# Reading the interface of a minibinder for a DinB-like protein

The target is a DinB-like domain-containing protein from Brevibacillus. Its binding site combines a helical face, a neighbouring stretch of strands and a proline-rich loop.

Target sequence: MNIHAVRTELIDKVDGLSDTELNQRAMEGVWTIGQVLEHLYLTEKAVAYHVRKALSNEDVQIEPKSISLILDRSNKVQAPAPYEPTDEPKHLQDLLLKLESTRTSLLAACEGAESSQLAKKGFTHPAFGLLDINQWIEFVGLHEQRHLEQIKEIKAHLSV

Starting minibinder, 68 residues: QLSSSSFLGFIDYPQLLRIMKRVFREYPGKSSREKRELILEEYFRRNPDLTPEQREDVEFSMLLFGFQ

Predicted complex (target, then binder):
Amino acid sequence: MNIHAVRTELIDKVDGLSDTELNQRAMEGVWTIGQVLEHLYLTEKAVAYHVRKALSNEDVQIEPKSISLILDRSNKVQAPAPYEPTDEPKHLQDLLLKLESTRTSLLAACEGAESSQLAKKGFTHPAFGLLDINQWIEFVGLHEQRHLEQIKEIKAHLSV
Amino acid sequence: QLSSSSFLGFIDYPQLLRIMKRVFREYPGKSSREKRELILEEYFRRNPDLTPEQREDVEFSMLLFGFQ
Repeated sequence: MNIHAVRTELIDKVDGLSDTELNQRAMEGVWTIGQVLEHLYLTEKAVAYHVRKALSNEDVQIEPKSISLILDRSNKVQAPAPYEPTDEPKHLQDLLLKLESTRTSLLAACEGAESSQLAKKGFTHPAFGLLDINQWIEFVGLHEQRHLEQIKEIKAHLSV
Repeated sequence: QLSSSSFLGFIDYPQLLRIMKRVFREYPGKSSREKRELILEEYFRRNPDLTPEQREDVEFSMLLFGFQ
């Protein structure tokens, strides 16, 4: 999944939403668009943090594996979600700045490294096991695509 | 199998997940922050030799759990 293409479509889908629309709840128990964006920020922040540190660690042997299951929204991941988005009102421009800042940090951590070098570094995902840095970048794209589909569903419910 | 030489290989994810499931089951009314504090307290109690940096790594790894 191309993280730039997904991010471009994400911005297109949320650009022009008012903060009222951003914080409107489509139904009880469902995240708002603002909460989905905050979740994307928090997840990518964690990935960027660990990628930076993994690149300073010893080379590891990592087996290829598919993580495309992330796109399947028919079932929630069964693991508890200890970092829920907050209930505080979200502001679109603040969230977009946070998303851009975190993406910049992720890409900066990988700057100057070849794909073959990134393939030798990695860390463990709680569900998928050990992933290399290329796969973590793929994870970011797939995870964002999953939540882009969620945002499209919320927009449809809210007629925005 | 996680390698001891891999970054974050020191994290016992099966244990962490068991603690998380227990806290979510036993304390459904607590906030997400309160649940995180209980999970981390129990995990650090069971893993007392972690450095401050390793504890921070555990805290950040918790952000990777849960997709809606």

Every structure and outcome here is a computed prediction, and none has been checked by experiment. Each trial edits the binder and is compared with the baseline, the best design so far.

## The polar contacts and the proline-rich loop

What happens with D57L and F65I, when binder D57 in helix 3 hydrogen-bonds to target Y49 and forms a salt bridge with target K53, and binder F65 in the tail rests on target P82 and P126?

The pair is predicted to impair binding, and the variant cannot be placed reliably on the target. Leucine can make neither of the aspartate's polar bonds, but losing the ring at 65 may matter too.

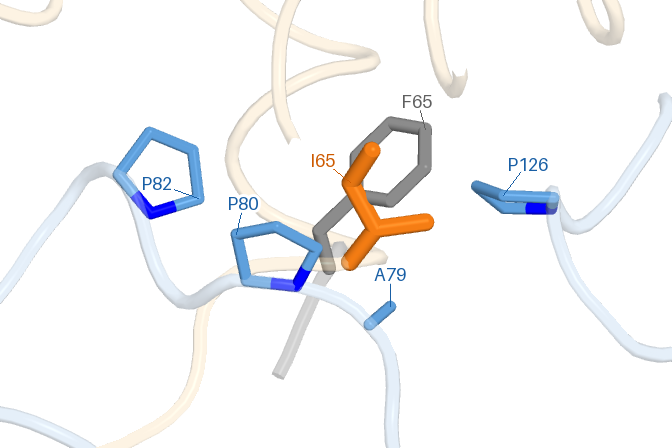
F65I near target P80, P82 and P126, with the variant laid onto the earlier pose, the old side chain gray, the new one orange and the target residues blue. These views use one predicted model apiece and draw its polar contacts as dashes; only those that persist from model to model count as bonds in the text.

What if D57V removes the same aspartate, while S32M and R36M replace helix 2 residues that respectively touch target E84 and hydrogen-bond to the backbone of target P82?

Predicted binding is reduced, again without a trustworthy pose. All three edits trade polar groups for hydrophobic ones, so lost polar bonds are a plausible cause, though no single edit can be blamed.

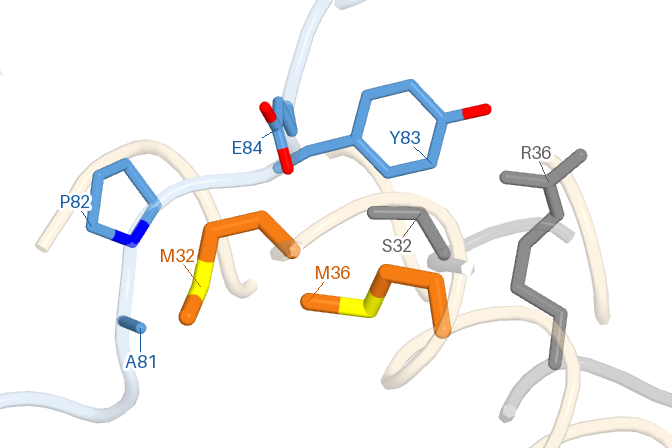
R36M and S32M beside target P82, Y83 and E84.

## The helical face and its neighbours

Binder F7, in the opening loop, lies against target H50, K53, A54 and F123. What does adding a hydroxyl with F7Y do?

Predicted binding is greatly improved, and this design becomes the baseline. Y7 keeps those contacts, reaches target N57 and hydrogen-bonds to target H50. Binder S61 also gains a hydrogen bond to that histidine, although binder Q68 loses one to target Q150. The likely benefit is a new polar bond from a ring that already fits.

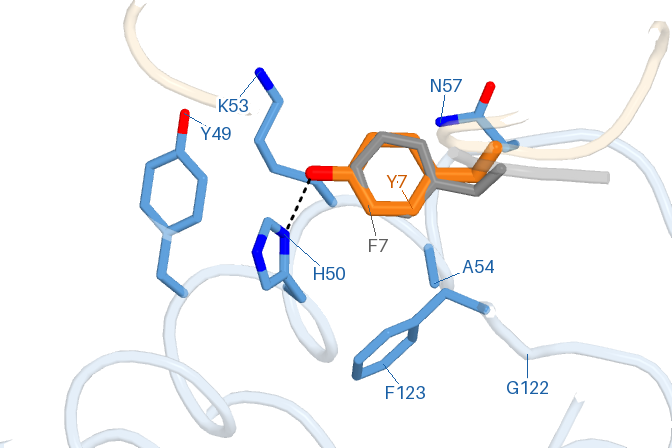
F7Y among target H50, K53, A54, N57 and F123.

How does the longer, more flexible side chain of L64M fare in helix 3, where the leucine touches target A46, P126 and W136?

The edit is predicted to impair binding. Methionine keeps target P126 and W136, leaves A46 and reaches T43, V47 and F139. This wider reach does not explain the result; perhaps the branched leucine fits with less loss of freedom.

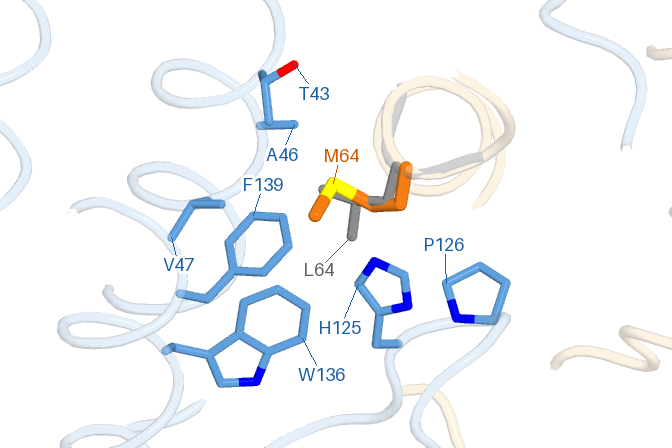
L64M near target T43, V47, P126, W136 and F139.

What follows from combining Y7F, R36K and D57Y, which replace the binder's hydrogen-bond partners for target H50, the P82 backbone and Y49, respectively?

Predicted binding is sharply reduced. Those bonds vanish, along with the salt bridge from binder position 57. F7 touches only target K53 and N57, K36 only target Y83, and Y57 lies against target H50 and K53. Undoing F7Y probably contributes, but the edits cannot be separated.

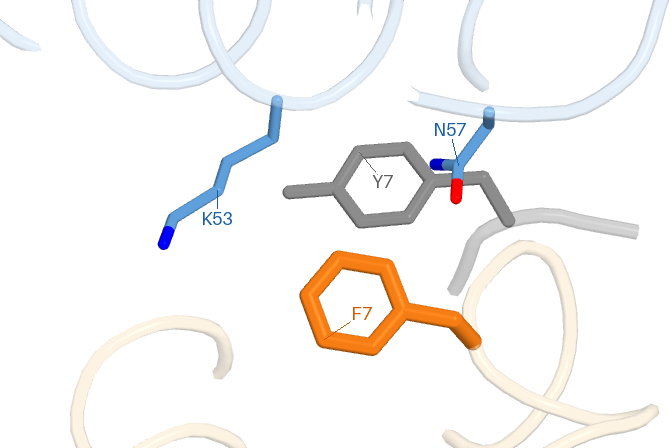
Y7F beside target K53 and N57, with the old binder laid onto the new pose.

Binder M20 in helix 1 touches target P80 and P82, while binder F60 in helix 3 covers target K45, A46, Y49 and H50. What do M20I and F60Y do together?

They are predicted to improve binding, and both join the baseline. Y60 keeps the same neighbours, and I20 touches only target P80 in this model. No new hydrogen bond appears, so the contacts reveal neither the cause nor the edit responsible.

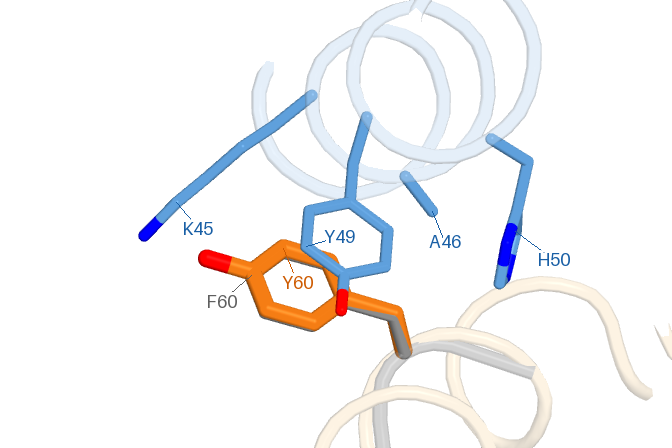
F60Y against target K45, A46, Y49 and H50.

What about a larger ring, Y7W, where the binder's tyrosine bonds to target H50 and nestles among K53, A54, N57 and F123?

This edit is predicted to impair binding severely. Tryptophan only grazes target G122 and F123, and the hydrogen bond is gone. Its ring system is probably too bulky for the space that tyrosine occupies.

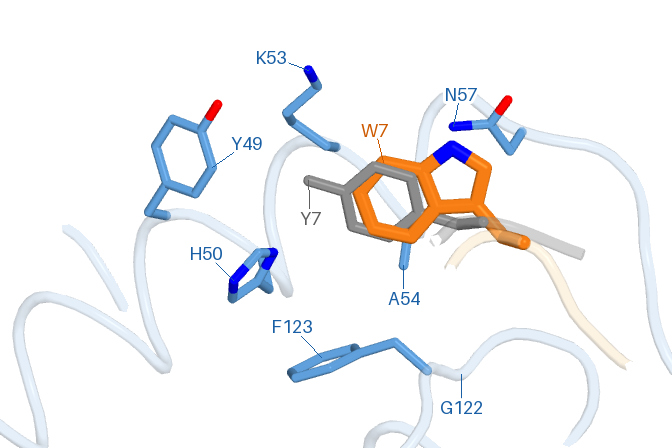
Y7W with target H50, K53, G122 and F123.

## Between the strands and the proline-rich loop

Binder F13 would replace a helix 1 tyrosine lying on target T124 and P126. In helix 3, binder M62 touches target P82 and Y83, and binder L63 touches target L42, A46 and Y83. How do Y13F, M62L and L63I fare?

Predicted binding is improved, and all three edits enter the baseline. F13 keeps the tyrosine's contacts, L62 retains target Y83, and I63 exchanges target A46 for T43. These conservative swaps may refine the hydrophobic fit, but none is tested alone.

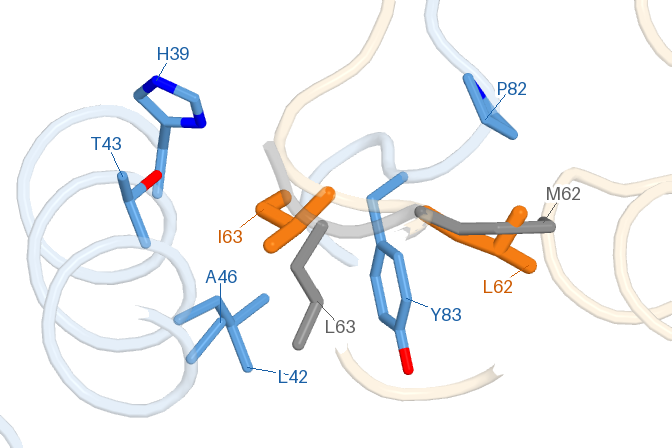
L63I and M62L near target L42, T43, P82 and Y83.

What happens when F13V and F24H replace two phenyl rings in helix 1, one on target T124 and P126, the other across target P80, A81 and P82?

Together they are predicted to impair binding. V13 merely brushes target P126, and H24 has little contact with target P80 and A81. Binder S32 and R36 also lose their hydrogen bonds to the target P82 backbone. Proline offers a nonpolar face that a phenyl ring probably covers better than a smaller or more polar group.

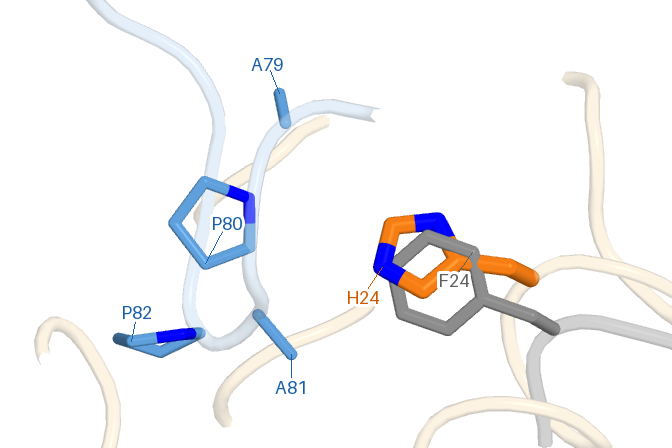
F24H beside target A79, P80, A81 and P82.

Binder L8 in the opening loop touches target H50 and F123, binder F13 lies on target T124 and P126, and binder E53 in helix 3 forms a salt bridge with target K53. What comes of L8E, F13M and E53R?

Predicted binding is greatly reduced, and the binder's placement is too uncertain to read contacts from. A charge beside target F123 could be costly, as could an arginine facing a lysine.

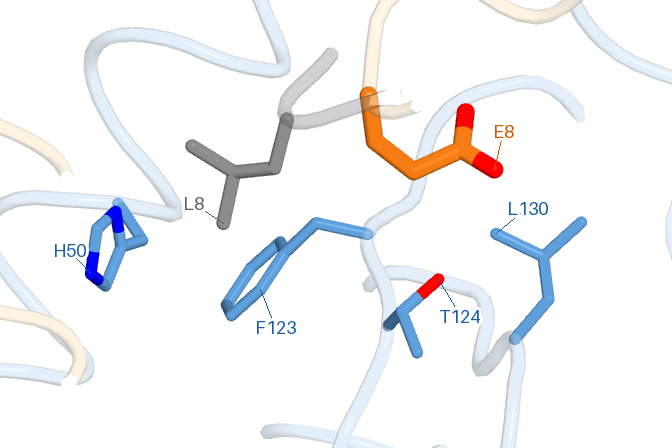
L8E near target H50, F123 and L130, with the variant laid onto the earlier pose.

What does L62H do on its own, given that the binder's leucine leans on target Y83?

It is predicted to impair binding strongly. Histidine touches target P82 instead, and binder S32 trades its hydrogen bonds to the target backbone for one to the E84 side chain. Since methionine and leucine both reach target Y83, this position appears to favour a nonpolar chain over a polar ring.

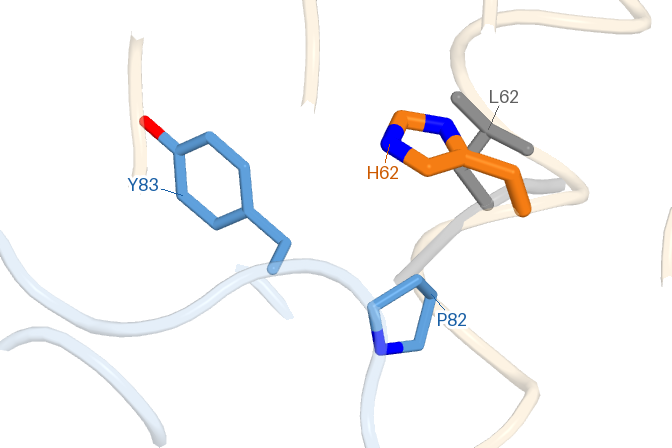
L62H next to target P82 and Y83.

Binder S32 hydrogen-bonds to the backbone of target P82 and E84, binder I63 meets target L42, T43 and Y83, and binder F13 covers target T124 and P126. How does a trial of F13L, S32T and I63F turn out?

Predicted binding is reduced. L13 loses target P126, T32 touches the loop without the backbone bonds, and F63 exchanges target T43 for A46. The lost bonds and proline contact are plausible causes, though their shares are unknown.

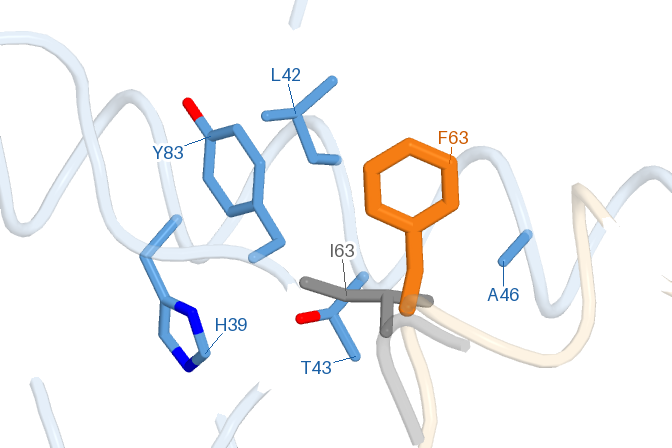
I63F among target L42, T43, A46 and Y83.

## The charged patches and flanking loops

What if E53D shortens the binder glutamate that forms a salt bridge with target K53?

Predicted binding is essentially unchanged, and the baseline keeps E53. The aspartate only skims target Y49 and K53, suggesting that this salt bridge is dispensable, at least while the negative charge remains.

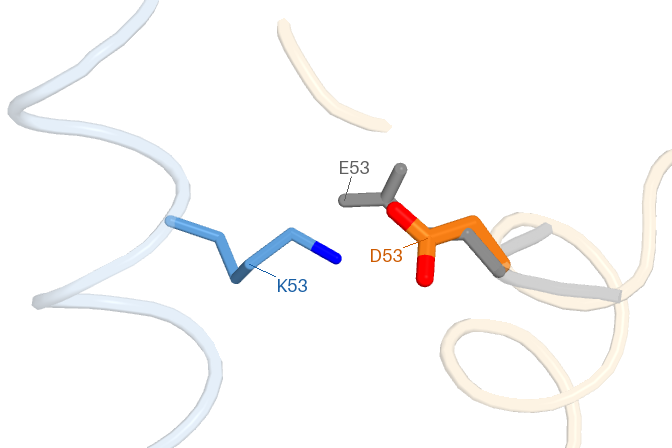
E53D beside target K53.

What is the effect of F24A, S32I and D57I, which replace the binder's ring on target P80 to P82, its serine bonded to that loop's backbone, and its aspartate paired with target Y49 and K53?

The combination is predicted to impair binding heavily. A24 scarcely reaches target P80. I32 touches target P82 and E84, and I57 touches target Y49, both without the former polar bonds. Binder R36 loses its backbone bond too. Weakening two patches at once may explain the size of the drop.

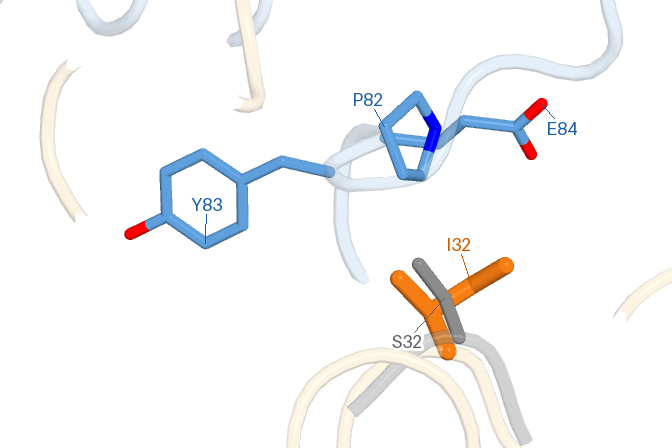
S32I against target P82, Y83 and E84.

Binder Y7 and L8 both touch target H50 and F123, with the tyrosine also supplying a hydrogen bond. What happens if Y7N and L8F shift the aromatic ring along by one position?

Predicted binding is much reduced. F8 keeps the leucine's partners, but N7 makes only glancing contacts and has no bond to target H50. Asparagine is probably too short to stand in for tyrosine.

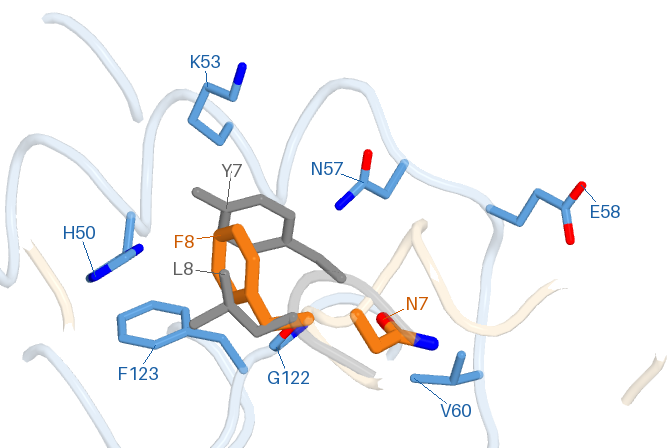
Y7N and L8F near target H50, N57 and F123.

Binder R36 bonds to the target P82 backbone, while binder Q68 in the tail touches target W31, H39 and A81 and bonds through its own backbone to target R146. How do R36E and Q68E fare?

These edits are predicted to impair binding. E36 hydrogen-bonds to target Y83 instead of P82, and E68 retains only target W31. The new bond apparently fails to offset the losses, although either edit could dominate.

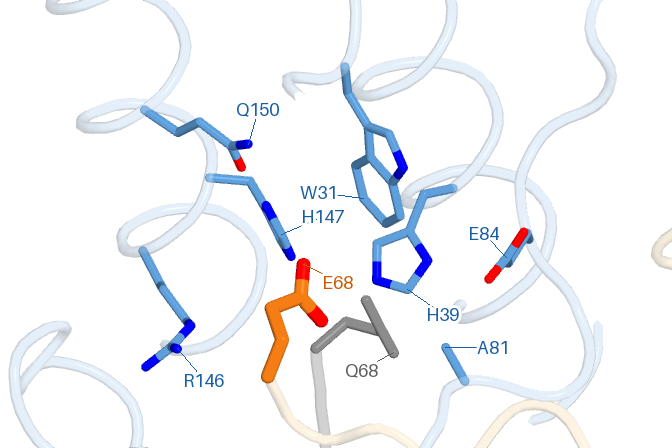
Q68E with target W31, H39, A81 and R146.

## The interface as a whole

The best design carries F7Y, Y13F, M20I, F60Y, M62L and L63I. Its interface is modelled with confidence, and its predicted binding is greatly improved over the start.

Its sequence: QLSSSSYLGFIDFPQLLRIIKRVFREYPGKSSREKRELILEEYFRRNPDLTPEQREDVEYSLILFGFQ

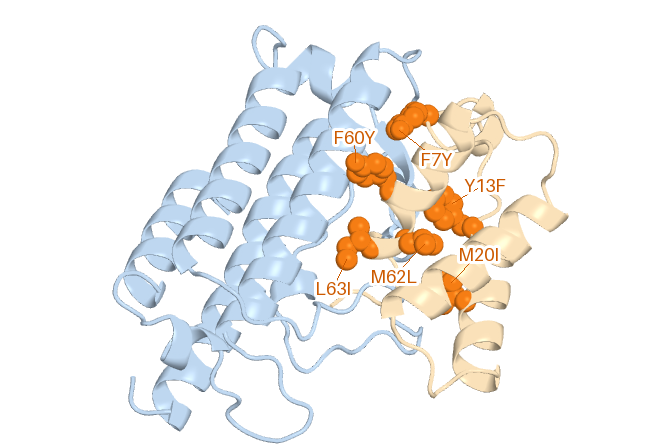
The whole final complex, with the target pale blue, the binder pale orange and the side chains that differ from the start as orange spheres.

The predictions most clearly favour tyrosine at binder position 7, where it fits beside target F123 and hydrogen-bonds to target H50. Single edits also favour leucine over histidine at binder position 62, against target Y83, and leucine over methionine at 64, against target P126 and W136. Either acidic residue serves at binder position 53.

Evidence from combined edits is less direct. It favours binder F13 and F24 over the target's prolines, with binder L8, I20, Y60, I63 and F65 extending the hydrophobic surface. It also favours keeping binder S32 and R36 for the backbone of the target's proline-rich loop, and binder D57 for target Y49 and K53.

The predictions argue against resizing the ring at binder position 7, putting polar groups into hydrophobic contacts, and replacing hydrogen-bonding side chains with nonpolar bulk. They favour modest changes that preserve the fit, with polar groups placed where the target offers a partner.